# Shaping a minibinder against a Cupriavidus DUF2478 protein

A tyrosine sits on a helix near the C-terminus of our target, a DUF2478 domain-containing protein from Cupriavidus. Leucine and alanine flank its aromatic ring, while a second helix nearby offers lysine, aspartate and histidine. A 63-residue, three-helix minibinder lies across this surface.

Target sequence: MPQDSHRGSKPDHAGDSTAQVLPIAAIVHADHAGTDRLLTKFVDGLRHAGLRIHGLVQERAENGDKTSTMLVDQHSGQRYPLFQNLGSGSTSCCVDAGSIAAASVAMRRAVEARPDLCVANRFGGLEAQGGGLAAEMLNVAAAGIPLLTIFSNDYLRAWRAFTGDSGTELQPSIEAMYLWFAGLRARHARS

Starting binder: MDNDFIDSMDEDELRDALEAMAELIQLMARRSPKGDEDKLEDLIDAFEELAEAYEAKVKRRKK

Structure prediction before any mutation:
């Protein structure tokens, strides 16, 4: 007999529409900078509507160099370098441990503040292995706070394991993000 | 354009999402008319896409 898996990811009908779905979603990207801009646009739109947003997004410096990427705290506006500054001769794009620690603090504060949305800049290699911001992201979602992040298709399998197939995968479009968020707000308001 | 997310929603879910999106539109329209037209337009475009999906579901149910 079939035992598991084939349909376990999604409920069939409205009666189970929220029971097996965590309020965690990710944009599956193929274009790094374009997807970061979409996330920023979405967050700015919600903030403009008066909603409280916490978490981290990525921005590049105006010269566009990848190693100049900054993490931006969406609540405080504080900025942290994503990568270590090892000088121009470095071949390593090592993630700055101090910046990840600061991001972790920001995410943990989101659980207490209970914002309308929390964003995590990436679900990437560190998170795929259970490190980085992985624990913080799950804690935010477990608290019932909508969490939105971004991953490249290379991490699709790890993302599904991370969420236990209870997350939502979004196309990189502003419409998909608004639909996901509006659906969560509708369910919350009615219960 | 569209994705499995919209296609997976039933008629009641689409209606509830439309109501929630209308509320977001009202919140955005009230807070600042200046400098936010593109953000409001994005939200209205999403609302219109959702409304088309809802109307299609209603039309099929009448059969």
């Amino acid at each position: 007999m079939p035992q598991d898996s084939h349909r376990g990811s999604k409920p069939d009908h409205a009666g189970d529409s929220t029971a097996q779905v965590l309020p965690i979603a990710a944009i599956v990207h193929a274009d790094h900078a374009g997807t970061d801009r979409l996330l920023t646009k979405f967050v700015d739109g919600l903030r403009h509507a008066g909603l409280r947003i916490h978490g981290l997004v990525q921005e590049r410096a105006e010269n566009g160099d990848k190693t100049s990427t900054m993490l931006v705290d969406q609540h405080s506006g504080q900025r942290y370098p994503l990568f270590q500054n090892l000088g121009s001769g470095s071949t390593s794009c090592c993630v700055d441990a101090g910046s990840i620690a600061a991001a972790s603090v920001a995410m943990r504060r989101a659980v207490e503040a209970r914002p309308d949305l929390c964003v995590a800049n990436r679900f990437g290699g560190l998170e795929a292995q259970g490190g980085g911001l992985a624990a913080e992201m799950l804690n935010v979602a477990a608290a019932g706070i909508p969490l939105l992040t971004i991953f490249s298709n290379d991490y699709l399998r790890a993302w599904r394991a991370f969420t236990g197939d209870s997350g939502t995968e979004l196309q990189p479009s502003i419409e998909a993000m608004y639909l996901w968020f509006a659906g969560l707000r509708a369910r919350h308001a009615r219960s | 354009m569209d994705n499995d997310f919209i296609d997976s929603m039933d008629e009641d879910e689409l209606r509830d999402a439309l109501e929630a999106m209308a509320e977001l539109i009202q919140l955005m329209a009230r807070r600042s008319p200046k400098g936010d037209e593109d953000k409001l337009e994005d939200l209205i475009d999403a609302f219109e896409e959702l409304a088309e999906a809802y109307e299609a579901k209603v039309k099929r149910r009448k059969k």

All structures and binding changes here come from computation, not from laboratory measurement. Each mutant is made from the running best, initially the starting binder, and compared with it. Replacements always refer to the binder.

## Mutant 1

The combination p.Ala20Trp + p.Met21Tyr + p.Leu43Phe is predicted to weaken binding and is dropped. Originally, Ala20 and Met21 in binder helix 2 rest on target Ala182, with Met21 also reaching target Tyr178 and Leu179. Leu43, in binder helix 3, meets the same tyrosine. The mutant cannot be docked with confidence. Three aromatic rings may overcrowd this patch, but none can be blamed individually.

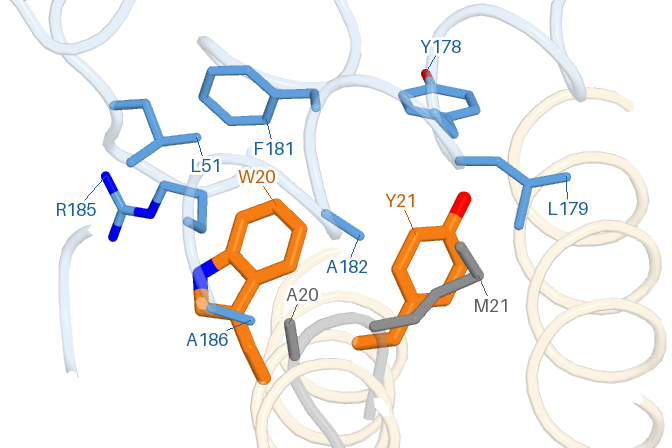
Replacements p.Ala20Trp and p.Met21Tyr near target Tyr178, Leu179 and Ala182, with old side chains gray, new ones orange and target residues blue. Here and below, any dashes link polar atoms that lie close in one sampled model; the description keeps to bonds found in a majority of the models.

## Mutant 2

With p.Asp38Tyr, predicted binding is essentially unchanged, and the running best stands. The aspartate in binder helix 3 only grazes target Lys41, and the tyrosine finds no lasting partner. Contacts around target His48 rearrange without apparent net effect.

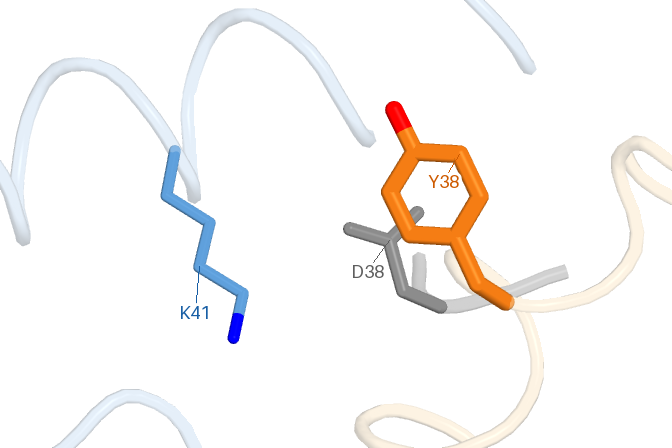
Replacement p.Asp38Tyr beside target Lys41.

## Mutant 3

The calculation is indifferent to p.Met21Gln, which is not kept. Methionine lies against target Tyr178, Leu179 and Ala182, whereas the polar glutamine merely brushes Tyr178 and Ala182. New packing by binder Ala17 and Leu24 may compensate.

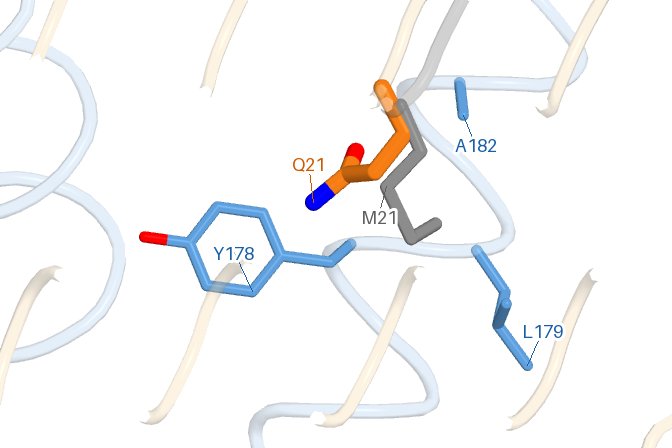
Replacement p.Met21Gln near target Tyr178, Leu179 and Ala182.

## Mutant 4

The p.Leu43Met mutant is predicted to bind far more tightly and becomes the running best. Both side chains contact target Tyr178, so the visible gains lie elsewhere. Binder Leu24 now reaches target Leu46 and Phe181, and binder Glu23 forms a salt bridge with target Arg185, although binder Met21 leaves target Leu179. A differently shaped hydrophobic side chain may let helix 2 settle more snugly.

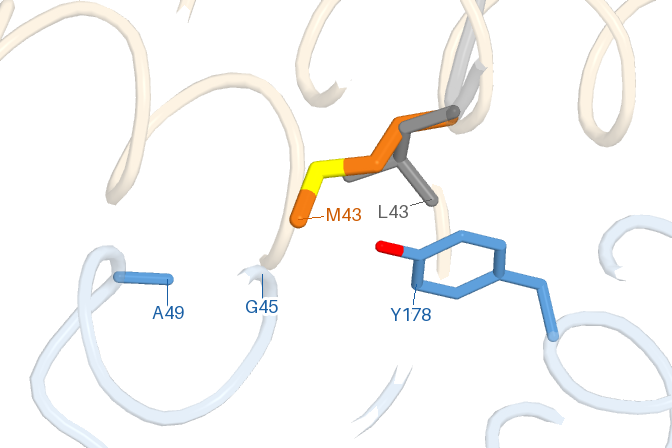
Replacement p.Leu43Met near target Gly45, Ala49 and Tyr178.

## Mutant 5

Replacement p.Ala46Gln is strongly disfavored by the calculation and is discarded. In the running best, this helix 3 alanine sits against target Tyr178. With glutamine, no reliable binding arrangement emerges. The likely explanation is that a space suited to a methyl group cannot take a longer, polar side chain.

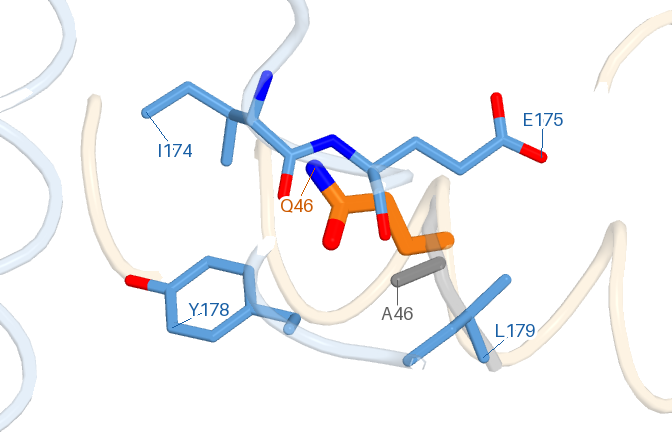
Replacement p.Ala46Gln among target Ile174, Glu175, Tyr178 and Leu179.

## Mutant 6

Introducing p.Asp36His is predicted to strengthen binding, so it is carried forward. In the loop between binder helices 2 and 3, aspartate both touches and hydrogen-bonds to target His48. Histidine keeps only the packing, but binder Arg31 now also leans on His48, and the backbone of binder Ser32 hydrogen-bonds to it. This closer enclosure may outweigh the lost bond.

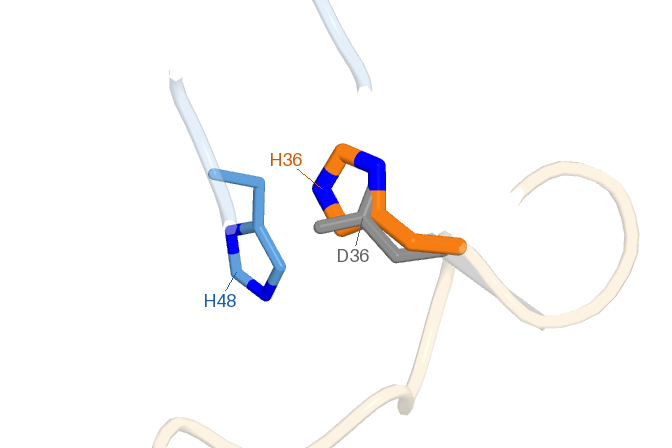
Replacement p.Asp36His beside target His48.

## Mutant 7

For p.Met43Ile, the prediction is about the same, and methionine stays. Isoleucine preserves the contact with target Tyr178 while other packing is traded around the interface. Since a branched side chain also serves, methionine's flexibility alone cannot explain its advantage over leucine.

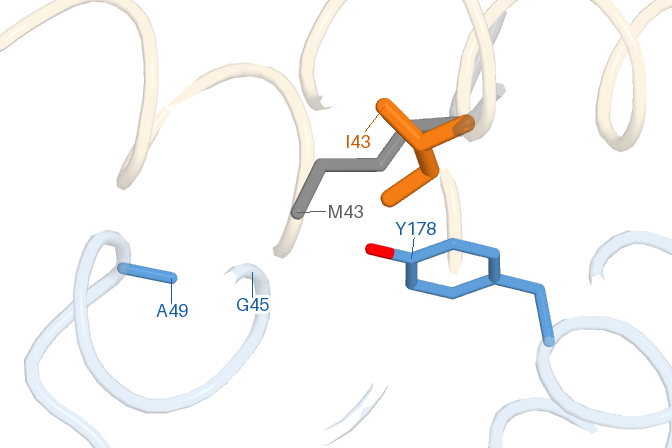
Replacement p.Met43Ile near target Gly45, Ala49 and Tyr178.

## Mutant 8

The p.Asp42Glu mutant is predicted to bind more weakly and is set aside. This helix 3 aspartate forms a salt bridge with target Lys41 while nestling against target Ile174 and Tyr178. Glutamate retains the bridge but loses both of those neighbors, and the binder shifts on the target. The charge is unchanged, so the extra methylene probably spoils the fit.

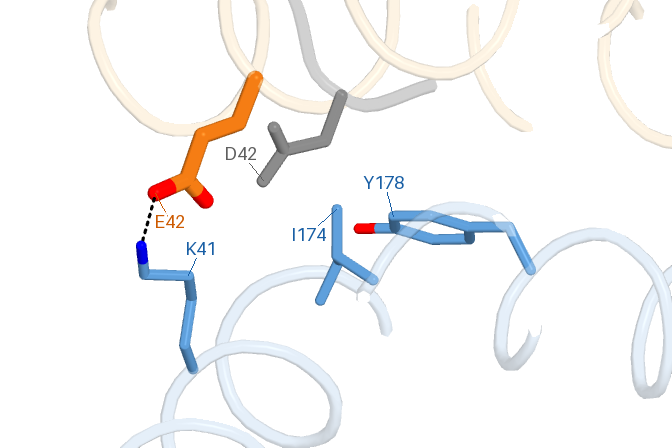
Replacement p.Asp42Glu near target Lys41, Ile174 and Tyr178.

## Mutant 9

The calculation favors p.Lys39His, which joins the running best. Both residues lie along target Lys41, Asp44 and Gly45 from binder helix 3, but histidine adds a hydrogen bond to Asp44. That bond, and less positive charge beside Lys41, plausibly explain the gain, which comes even though binder Asp38 loses a salt bridge to that lysine.

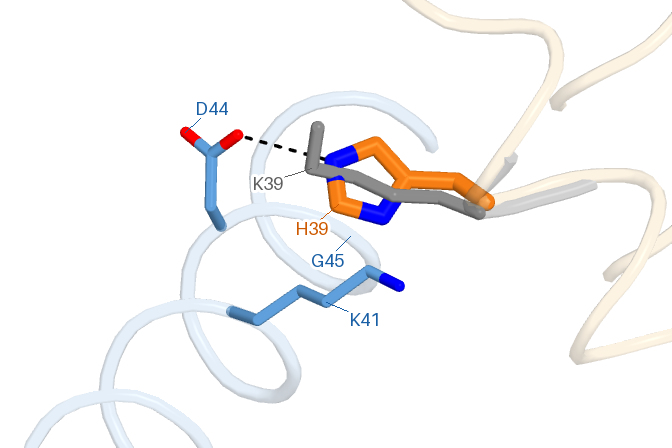
Replacement p.Lys39His near target Lys41, Asp44 and Gly45.

## Mutant 10

Together, p.Phe5Ile + p.Met28Phe + p.Glu49Phe are predicted to bind better, and all are retained. In binder helix 1, Ile5 keeps target Trp180 and exchanges Thr168 and Gly183 for the more hydrophobic Leu170 and Leu179. In helix 2, Phe28 keeps target His48 and Ala49 but leaves Gly45. In helix 3, Phe49 still touches target Glu175, though no longer Leu179, and removes a negative charge from beside that glutamate. Better hydrophobic packing and reduced repulsion could both contribute, but the replacements are not tested separately.

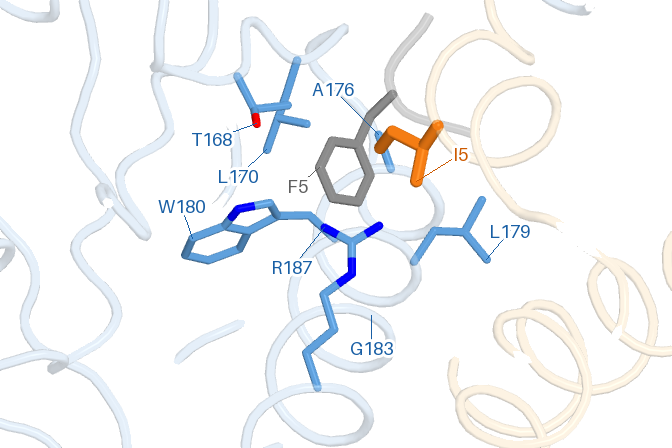
Replacement p.Phe5Ile near target Thr168, Leu170, Leu179 and Trp180.

## Mutant 11

Combining p.Glu13Asp + p.Glu23Arg + p.Arg31Tyr leaves predicted binding level, and none is adopted. All lie in binder helix 2. Asp13 turns a glancing contact into a salt bridge with target Arg190, while Arg23 loses a faint contact with target Arg185. Tyr31 stays on target Ala49 but gives up Gly50 and a hydrogen bond to the His48 backbone. These effects may cancel, or each may be small.

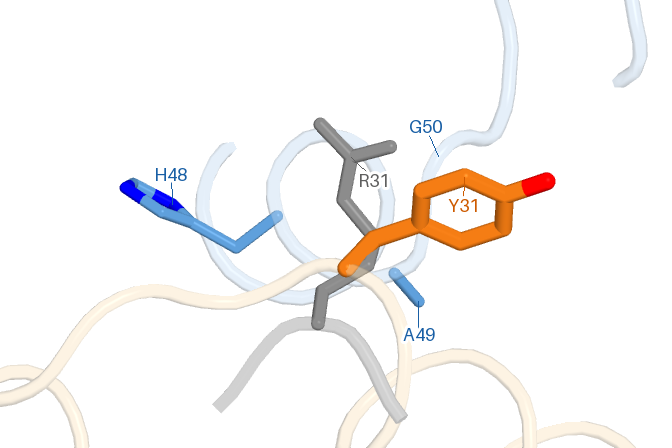
Replacement p.Arg31Tyr near target His48, Ala49 and Gly50.

## Mutant 12

Replacement p.Asp4Glu makes no appreciable difference to the prediction and is left behind. Neither acidic side chain at this helix 1 position touches the target consistently, so the added length has little to act on.

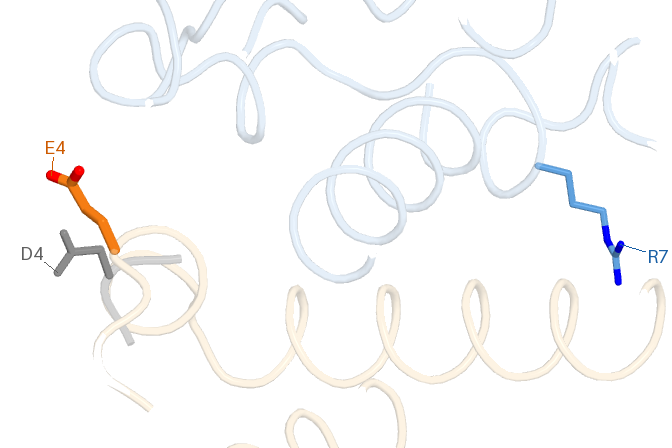
Replacement p.Asp4Glu, with target Arg7 drawn.

## Mutant 13

With p.Leu50Lys, the binder is predicted to bind far worse, and the running best is unchanged. Leucine in binder helix 3 rests on target Leu179. Lysine still reaches it, but brings a charged group to a hydrophobic contact, where shedding water is probably costly. Several helix 2 contacts also disappear, including that of binder Leu24 with target Leu46.

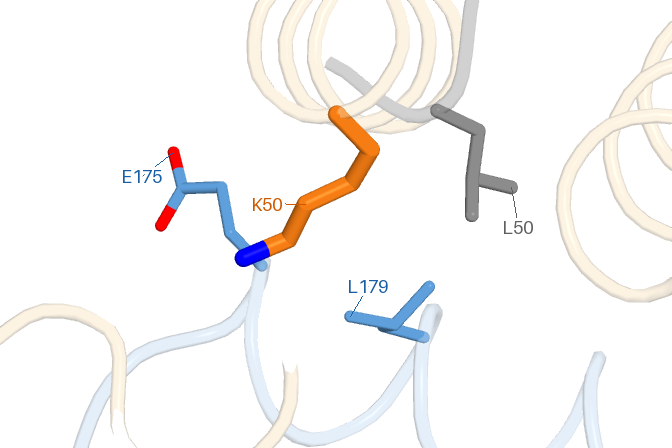
Replacement p.Leu50Lys near target Glu175 and Leu179.

## Mutant 14

Predicted binding holds steady with p.Asp38Ser, which is not taken forward. By now the aspartate forms a salt bridge with target Lys41, whereas serine scarcely reaches it. The bridge appears dispensable, perhaps because water competes well for exposed charges.

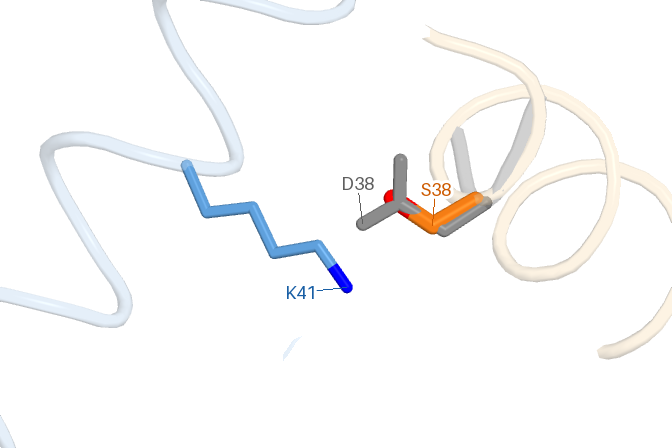
Replacement p.Asp38Ser beside target Lys41.

## Mutant 15

The set p.Asp4Thr + p.Ile5Val + p.Glu13Lys is neither favored nor disfavored by the calculation, so the running best remains. Binder position 4 stays free of steady contacts. The shorter Val5 loses target Leu170 but holds Leu179 and Trp180. Position 13 exchanges fleeting contacts with target Arg187 and Arg190 for an equally faint one with Ala186. The retained hydrophobic packing seems sufficient.

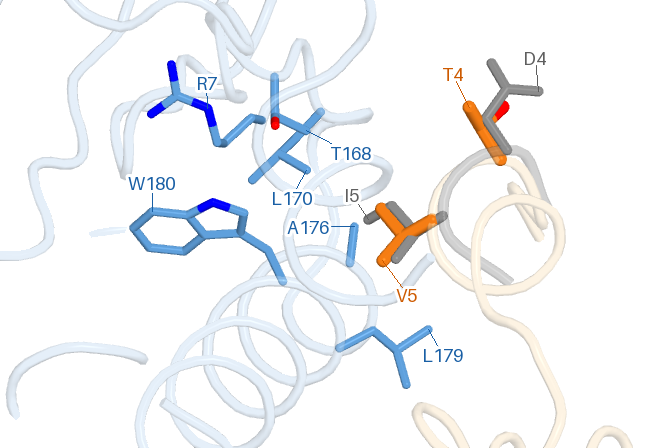
Replacements p.Ile5Val and p.Asp4Thr, with target Arg7, Leu170, Leu179 and Trp180 drawn.

## Mutant 16

On its own, p.Arg31His is predicted to bind about as well and is not adopted. Histidine covers target Ala49 and Gly50 as arginine does, while its hydrogen bond goes to the backbone of Ala49 instead of His48. This looks like an even exchange.

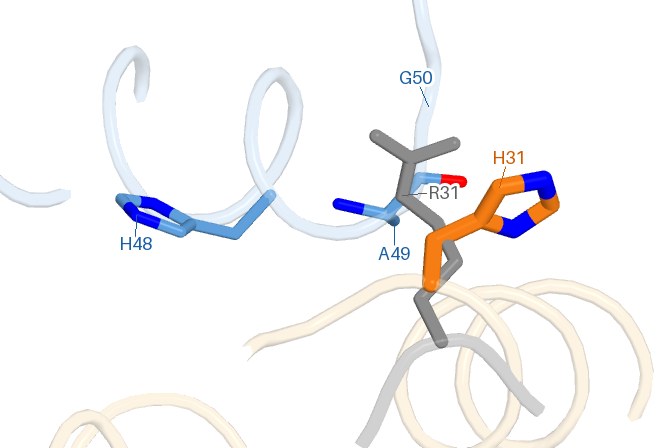
Replacement p.Arg31His near target His48, Ala49 and Gly50.

## Mutant 17

The mutant p.Ala17Ser + p.Arg31His + p.Phe49Ile is predicted to bind more tightly and becomes the running best. In binder helix 2, Ser17 replaces packing on target Ala182 with light contacts to Ala182, Gly183 and Ala186. Binder His31 behaves as in mutant 16. Binder Ile49 keeps target Glu175 and adds Leu179, a natural partner for an aliphatic side chain. Because His31 alone is neutral, the gain probably involves Ser17, Ile49 or the combination.

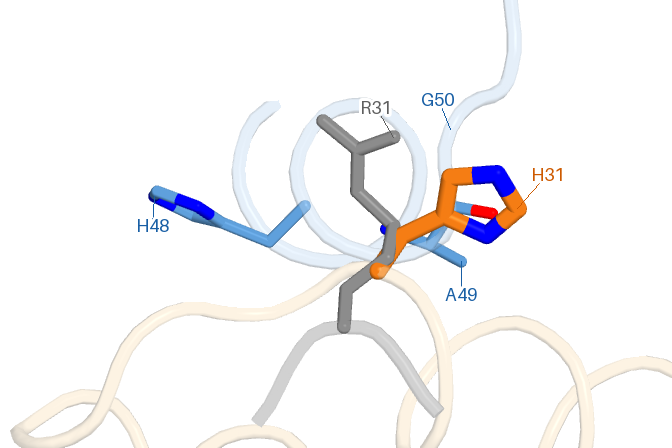
Replacement p.Arg31His in this mutant, near target His48, Ala49 and Gly50.

## What the predictions favor

Mutant 17 is the best design overall, with a confidently modelled interface and far stronger predicted binding than the start. It carries p.Phe5Ile + p.Ala17Ser + p.Met28Phe + p.Arg31His + p.Asp36His + p.Lys39His + p.Leu43Met + p.Glu49Ile.

Final binder: MDNDIIDSMDEDELRDSLEAMAELIQLFARHSPKGHEDHLEDMIDAFEILAEAYEAKVKRRKK

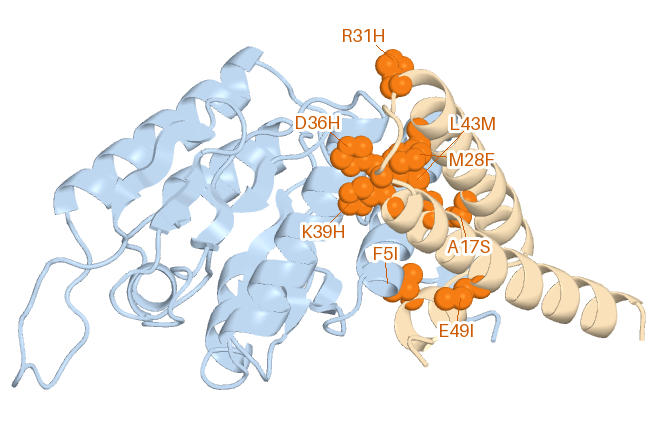
The final complex, with the target pale blue, the binder pale orange and side chains that differ from the start as orange spheres.

The predictions favor a close fit around target Tyr178, with methionine or isoleucine at binder position 43, a small alanine at 46, and a short aspartate at 42 that also reaches target Lys41. Target Leu179 suits hydrophobic partners, especially binder Leu50. Aliphatic residues at binder positions 5 and 49 join it, though their support comes from combined replacements.

Along the other target helix, the calculation favors binder His39 against target Asp44 and binder His36 against target His48, with Phe28 and His31 covering target Ala49 in the final model. Binder positions 4, 13 and 38 appear tolerant, and position 21 accepts glutamine.

The changes to avoid, by these predictions, are lysine at binder position 50, glutamine at 46, a longer acid at 42, and simultaneous aromatic replacements at 20, 21 and 43.